User: The target is a MarR family transcriptional regulator from Verrucomicrobiota: MKTNPTSALAVDADRLADFVLFTQRSCILSLSSELHRGSISFPQFFLLAYLASEDYLTMSDIAKKMGHSTAAATGLVDRIEKLNYVERVHAAEDRRKIMVRITPKGADLVARMRREIASSLSDVMSEMDEEESDTLDHANRALAGRSL

The starting design is a 94-residue minibinder: GKEELKEAFELAKKVIQVVDRLLERLAKKHPGNAKEINKARKNLKKLLAYLKKKYKEVMAEEEDEEEGKEDRKKLIHLLRTVIPQQLDNLVDFN

Predicted complex (target, then binder):
């Protein structure tokens, strides 16, 4: 359901790159043993990982970030709130505005999963041959430097 | 110019190919996740195919035409967006 035809007129460089990034992040997150055990679903973990980098998000922000309707976002939040990974709080300036933030339990889960993922990626990257390593090093210099 | 575009495309192609090989190895090490990993590889290959198609189209245009210059700038920008995003995916989890 993801791919509408991307024409040259409709394609924005940022949107194409964002789509590829999203699918890569999704597969990397799936390396977590927590997902294998079925403790949380993939969409729930993706939301938790995003919330771990933010202080608070509104339900509207979450819906936008997840590409969901507000109702679908509410359902995801309800499920992870029941597991005590997030909590709803009122905005300081507007009591009617509900914010969502990650709990210490949720942050701890994300940290464990990130460490597990990082270990797996580091394992694979340590096996890179010289040509592969040179390619990535060249790309880093091309991005960091002026004339490369 | 066309030399800048060629250099950007070749670098983006090489980076994408390295990332694809890393994902292939990751799928072998994690057979329970291979389906999800290979799905990401398929999308990455689609991106490379798109970039190759646009590269050929833009390289076939007249170098001095205003439309051709704009097309080269747009494609160079796209290529330069893709490369850092691929590198960031590797770094953000290490």
């Amino acid at each position: 359901m993801k791919t509408n035809p991307t024409s040259a007129l409709a394609v924005d460089a940022d949107r194409l790159a964002d789509f590829v990034l999203f699918t890569q992040r999704s597969c990397i997150l799936s390396l977590s043993s927590e997902l294998h055990r079925g403790s949380i679903s993939f969409p729930q973990f993706f939301l938790l990982a995003y919330l771990a980098s933010e202080d608070y998000l509104t339900m509207s922000d979450i819906a936008k970030k997840m590409g969901h309707s507000t109702a679908a976002a509410t359902g995801l939040v309800d499920r992870i709130e029941k597991l005590n990974y997030v909590e709803r709080v009122h905005a300081a300036e507007d009591r009617r505005k509900i914010m969502v933030r990650i709990t210490p339990k949720g942050a701890d889960l994300v940290a464990r999963m990130r460490r597990e993922i990082a270990s797996s990626l580091s394992d694979v990257m340590s096996e890179m041959d010289e040509e592969e390593s040179d390619t990535l090093d060249h790309a880093n210099r091309a991005l960091a430097g002026r004339s490369l | 110019g066309k030399e800048e575009l060629k250099e950007a495309f070749e670098l983006a192609k090489k980076v994408i190919q390295v990332v694809d090989r890393l994902l292939e190895r990751l799928a072998k090490k994690h057979p329970g996740n291979a389906k999800e990993i290979n799905k990401a590889r398929k999308n990455l290959k689609k991106l490379l195919a798109y970039l190759k198609k646009k590269y050929k189209e833009v390289m076939a245009e007249e170098e001095d035409e205003e439309e051709g210059k704009e097309d080269r700038k747009k494609l160079i920008h796209l290529l330069r967006t893709v490369i850092p995003q691929q590198l960031d995916n590797l770094v953000d989890f290490n």

How does it sit on the target?

Expert: All structures and binding changes here are computed, and none is confirmed by measurement. The binder uses three helices. Helix 1 lays Leu11, Val18, Leu22 and Leu26 along a target surface that includes Val124, Met128, Leu136 and Ala139, while its Arg21, Arg25 and Lys29 form salt bridges. Helix 2 follows the target from Leu16 to Leu31. Helix 3 touches target Ala13, Leu16 and Leu143, and Phe93, in the tail, rests against target Ile28, Ile117 and Leu121. Each mutant is compared with the working design, the best one so far.

User: Evaluate the effect of p.Asn43Glu on affinity.

Expert: Predicted affinity decreases. Asn43 in helix 2 lies against target Phe19, whereas glutamate only grazes Phe19 and Thr23. A charge without a partner probably suits this aromatic neighborhood poorly. A new salt bridge from binder Lys54 to target Asp12 does not make up the difference, and Asn43 stays.

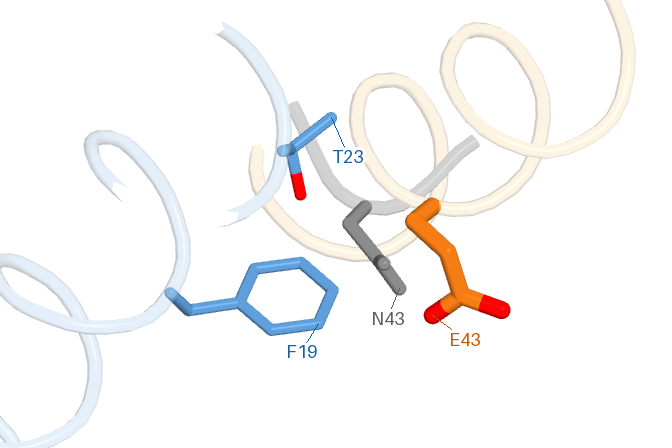
p.Asn43Glu beside target Phe19 and Thr23, with the old side chain gray, the new one orange and target residues blue. Here and below, any dashes link polar atoms that lie close in one sampled model; the discussion ignores those that don't recur across predictions.

User: Is p.Gln86Lys predicted to improve on the working design?

Expert: No, it is a step backward. Gln86 in helix 3 only brushes target Val20 and Gln24. Lysine reaches target Ala17 and Leu21 and pairs with Asp18, but binder Pro84 loses target Leu143, and binder Phe93 loses target Ile28 and Leu121. The salt bridge seems to come at the expense of hydrophobic packing elsewhere.

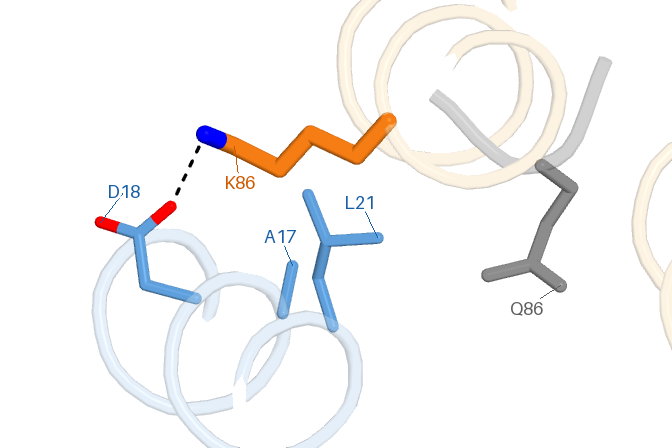
p.Gln86Lys with target Ala17, Asp18 and Leu21, the old binder overlaid on the new pose.

User: If we make p.Asp92Gln, do we lose affinity?

Expert: Yes, computed affinity falls. Asp92, late in helix 3, has no stable target contact in this design, and glutamine merely skims target Asn140. Elsewhere, contacts with target Phe22 and Cys27 appear and one with Leu143 disappears. These shifts offer no clear explanation. Asp92 stays.

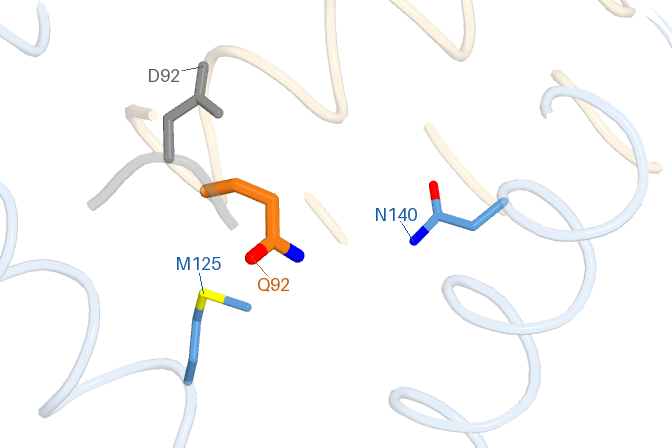
p.Asp92Gln with target Met125 and Asn140, the old binder overlaid on the new pose.

User: Judge the p.Pro84Arg mutant: does binding drop?

Expert: No, predicted binding climbs. Both residues touch target Leu143, but with arginine the neighbors in helix 3 engage too: Arg80 meets target Leu143, Gln85 meets target Leu21, and Asn89 hydrogen-bonds to target Arg25. Proline cannot donate a backbone hydrogen bond, so removing it plausibly lets the helix sit better. This mutant becomes the working design.

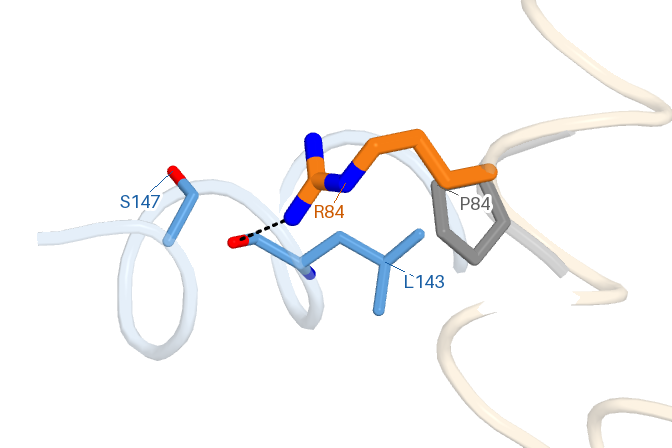
p.Pro84Arg with target Leu143 and Ser147.

User: Is p.Asn94Trp tolerated without loss of affinity?

Expert: Yes, with modelled affinity about unchanged. The binder's terminal asparagine hardly reaches target Ala118, while tryptophan covers target Ile28, Leu121, Val124 and Met125. Other contacts rearrange, and binder Phe93 loses target Ile117, so gains and losses may cancel. The replacement is not kept.

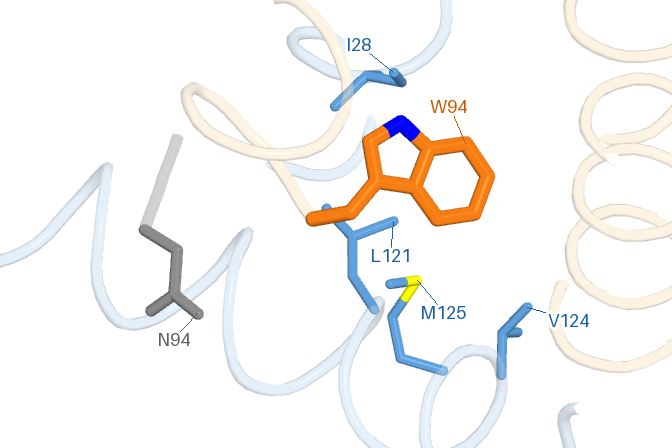
p.Asn94Trp with target Ile28, Leu121, Val124 and Met125, the old binder overlaid on the new pose.

User: What does p.Leu87His do to affinity?

Expert: It has no discernible predicted effect. Leu87 in helix 3 sits against target Leu136, Ala139 and Asn140. Histidine trades Ala139 for target Leu143 and keeps the others, suggesting that this partly polar site accepts either side chain. Leu87 stays.

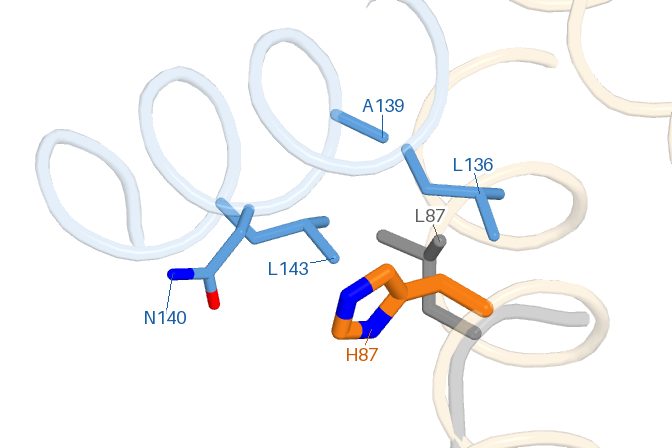
p.Leu87His with target Leu136, Ala139, Asn140 and Leu143.

User: Should p.Val91Tyr do better than the working design?

Expert: Yes, it is a predicted improvement. Val91 in helix 3 makes no lasting contact, whereas tyrosine reaches target Met125, whose flexible, sulfur-containing side chain generally suits aromatic rings. Binder Leu22 also closes onto that methionine, although binder Leu87 loses target Leu136. Better burial of Met125 is a likely reason for the gain. Tyr91 joins Arg84 in the working design.

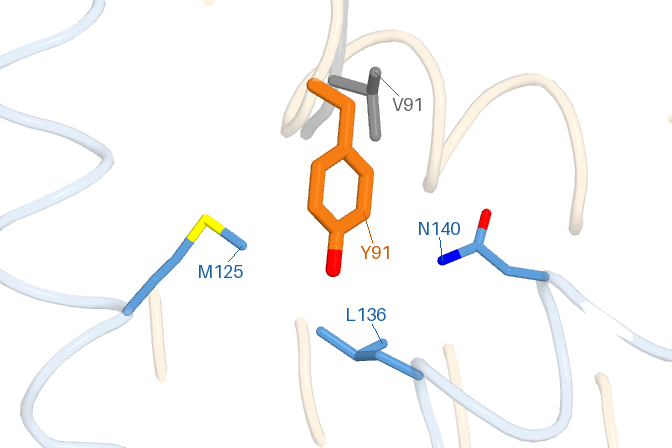
p.Val91Tyr with target Met125, Leu136 and Asn140.

User: Does making p.Leu47Phe cost affinity?

Expert: No, affinity is expected to be kept. From helix 2, leucine and phenylalanine both contact target Leu16, Ala17 and Val20. This hydrophobic patch apparently has room for a ring but offers it no new partner, so Leu47 remains.

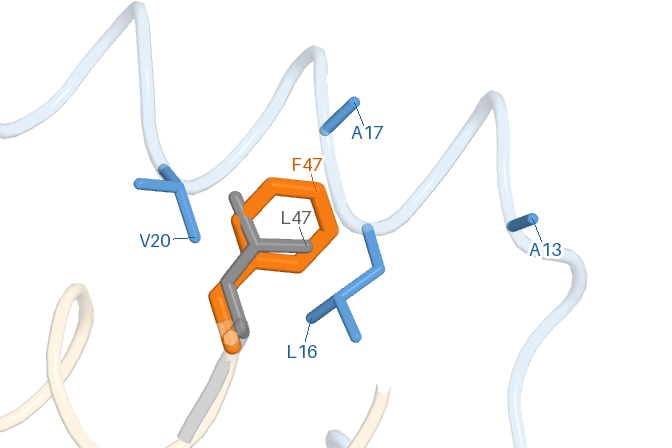
p.Leu47Phe with target Ala13, Leu16, Ala17 and Val20.

User: Judge p.Leu90Ala: does binding drop?

Expert: Yes, predicted binding drops sharply. Leu90 in helix 3 presses against target Met125, which alanine scarcely reaches. Helix 1 also gives up contacts with target Val124, Met125 and His138. Shortening the side chain probably leaves a hole in the hydrophobic center of the interface, which new hydrogen bonds elsewhere cannot offset. Leu90 stays.

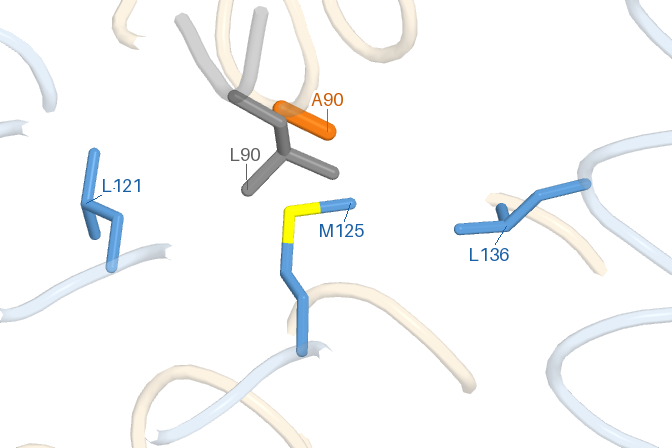
p.Leu90Ala with target Leu121, Met125 and Leu136.

User: Can the binder take p.Arg84Leu without losing affinity?

Expert: Yes, computed affinity is about the same. Arg84 lies against target Leu143 and Leu148 and hydrogen-bonds to the Leu143 backbone. Leucine loses that bond but keeps both packing partners and adds target Arg146. Since two such different helix-friendly residues perform alike, the earlier gain probably owes more to removing proline than to adding charge. Arg84 is retained.

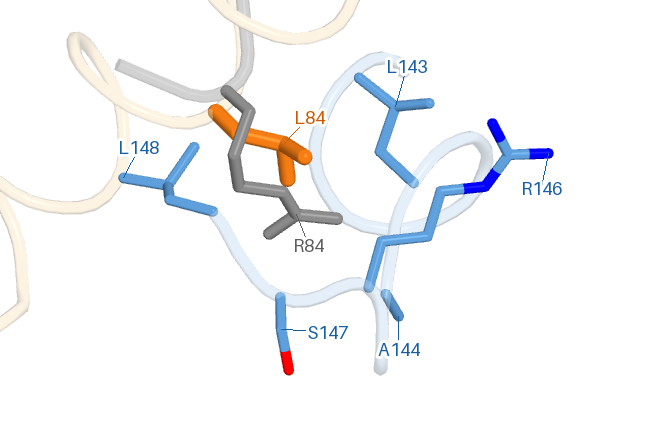
p.Arg84Leu with target Leu143, Ala144, Arg146, Ser147 and Leu148.

User: Evaluate the effect of p.Lys29Asn.

Expert: Predicted affinity shows no clear change. Lys29, at the end of helix 1, touches target Val124 and forms salt bridges with Asp123 and Glu127. Asparagine loses both bridges and only grazes the surface. Such ion pairs may contribute little because water competes for the charges. The working design keeps Lys29.

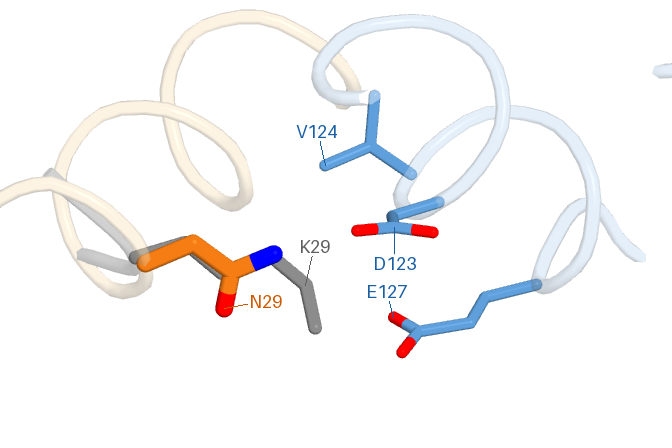
p.Lys29Asn with target Asp123, Val124 and Glu127.

User: Is p.Asn33Lys an improvement on the working design?

Expert: No, it is predicted to be a setback. Asn33, early in helix 2, hydrogen-bonds to the backbone of target Ser30. Lysine instead lies across target Ser30, Leu31 and His36, while binder Tyr50 and Lys54 lose target Leu9. The short amide seems the better fit, though its bond comes and goes in other mutants and may not be the whole explanation. Asn33 stays.

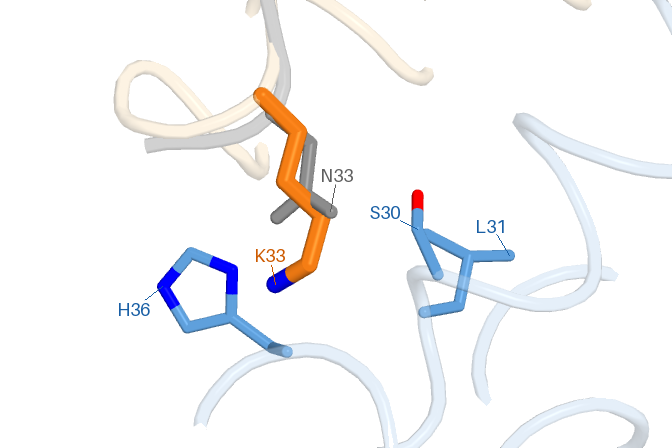
p.Asn33Lys with target Ser30, Leu31 and His36.

User: If we make p.Glu36Met, does affinity fall?

Expert: No, modelled affinity is preserved. Glu36 in helix 2 contacts target Cys27 and hydrogen-bonds to Ser30. Methionine keeps only the Cys27 contact, and binder Asn33 gains a bond to target Ser30, which may compensate. The replacement is not carried forward.

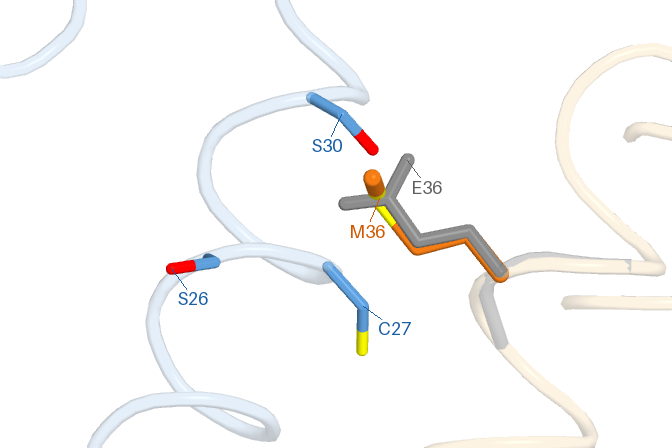
p.Glu36Met with target Ser26, Cys27 and Ser30.

User: Consider p.Asp88Asn: does binding weaken?

Expert: No, it is predicted to hold steady. At this helix 3 position, either residue makes only glancing contact with target Arg25, so the negative charge appears to add little. Asp88 remains.

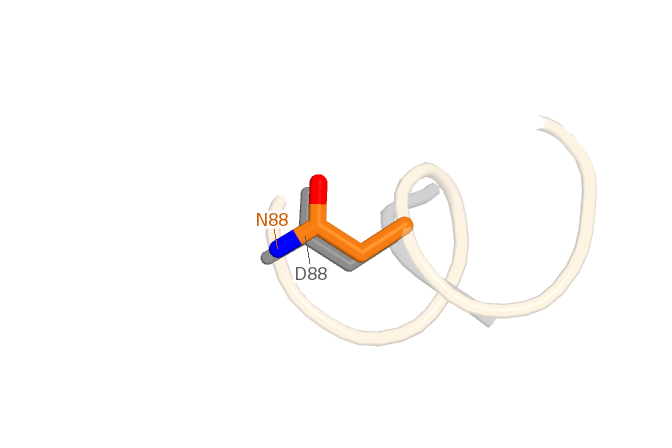
p.Asp88Asn, with no target residue close enough to be drawn.

User: Is p.Asp71Ser tolerated?

Expert: Yes, expected affinity is essentially unchanged. Asp71 in helix 3 touches and hydrogen-bonds to target Thr6, while serine has no consistent partner. That contact, near the target's amino terminus, looks dispensable. The working design stays as it is.

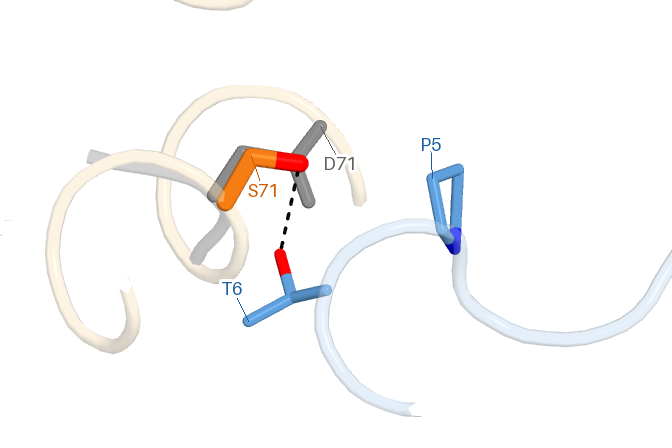
p.Asp71Ser with target Pro5 and Thr6.

User: How does p.Phe93Glu affect affinity?

Expert: Predicted affinity decreases. In the working design, Phe93 in the tail nestles among target Arg25, Ile28, Leu29, Ile117 and Ala118. Glutamate holds none of these contacts, and helix 1 loses some packing against target Val124 and Met125. Burying a carboxylate in this largely nonpolar pocket is probably too costly, even with an arginine nearby. Phe93 stays.

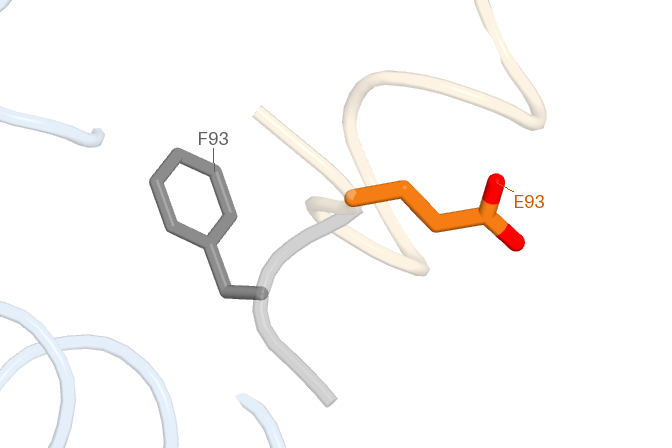
p.Phe93Glu, the old binder overlaid on the new pose, with no target residue close enough to be drawn.

User: Which design ranks highest overall?

Expert: The one carrying p.Pro84Arg and p.Val91Tyr. It is predicted to bind far better than the start, and its interface is modelled with confidence. Its sequence is: GKEELKEAFELAKKVIQVVDRLLERLAKKHPGNAKEINKARKNLKKLLAYLKKKYKEVMAEEEDEEEGKEDRKKLIHLLRTVIRQQLDNLYDFN

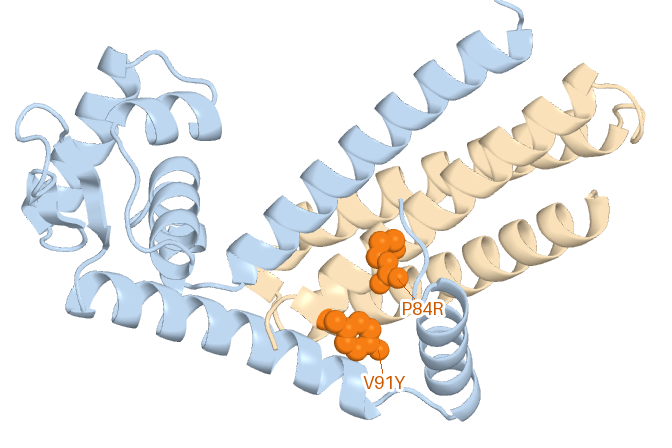
The whole final complex, with the target pale blue, the binder pale orange, and the changed side chains, Arg84 and Tyr91, as orange spheres.

User: What does this target want from a binder?

Expert: The predictions favor hydrophobic cover over target Met125, supplied by binder Leu90, a large aromatic such as tyrosine at 91, and Leu22 alongside. They also favor phenylalanine at binder position 93, for the pocket around target Ile28 and Ile117, and a helix-friendly residue at 84, where arginine and leucine do equally well.

Among the binder's polar positions, Asn33 and Gln86 are preferred to lysine, Asn43 to glutamate, and Asp92 to glutamine. Position 47 takes either leucine or phenylalanine, and 29, 36, 71, 87, 88 and 94 each tolerate the one replacement tried, so an added or missing contact need not change predicted affinity. Above all, the predictions argue against shrinking Leu90, and also against proline at 84 or a negative charge at 93.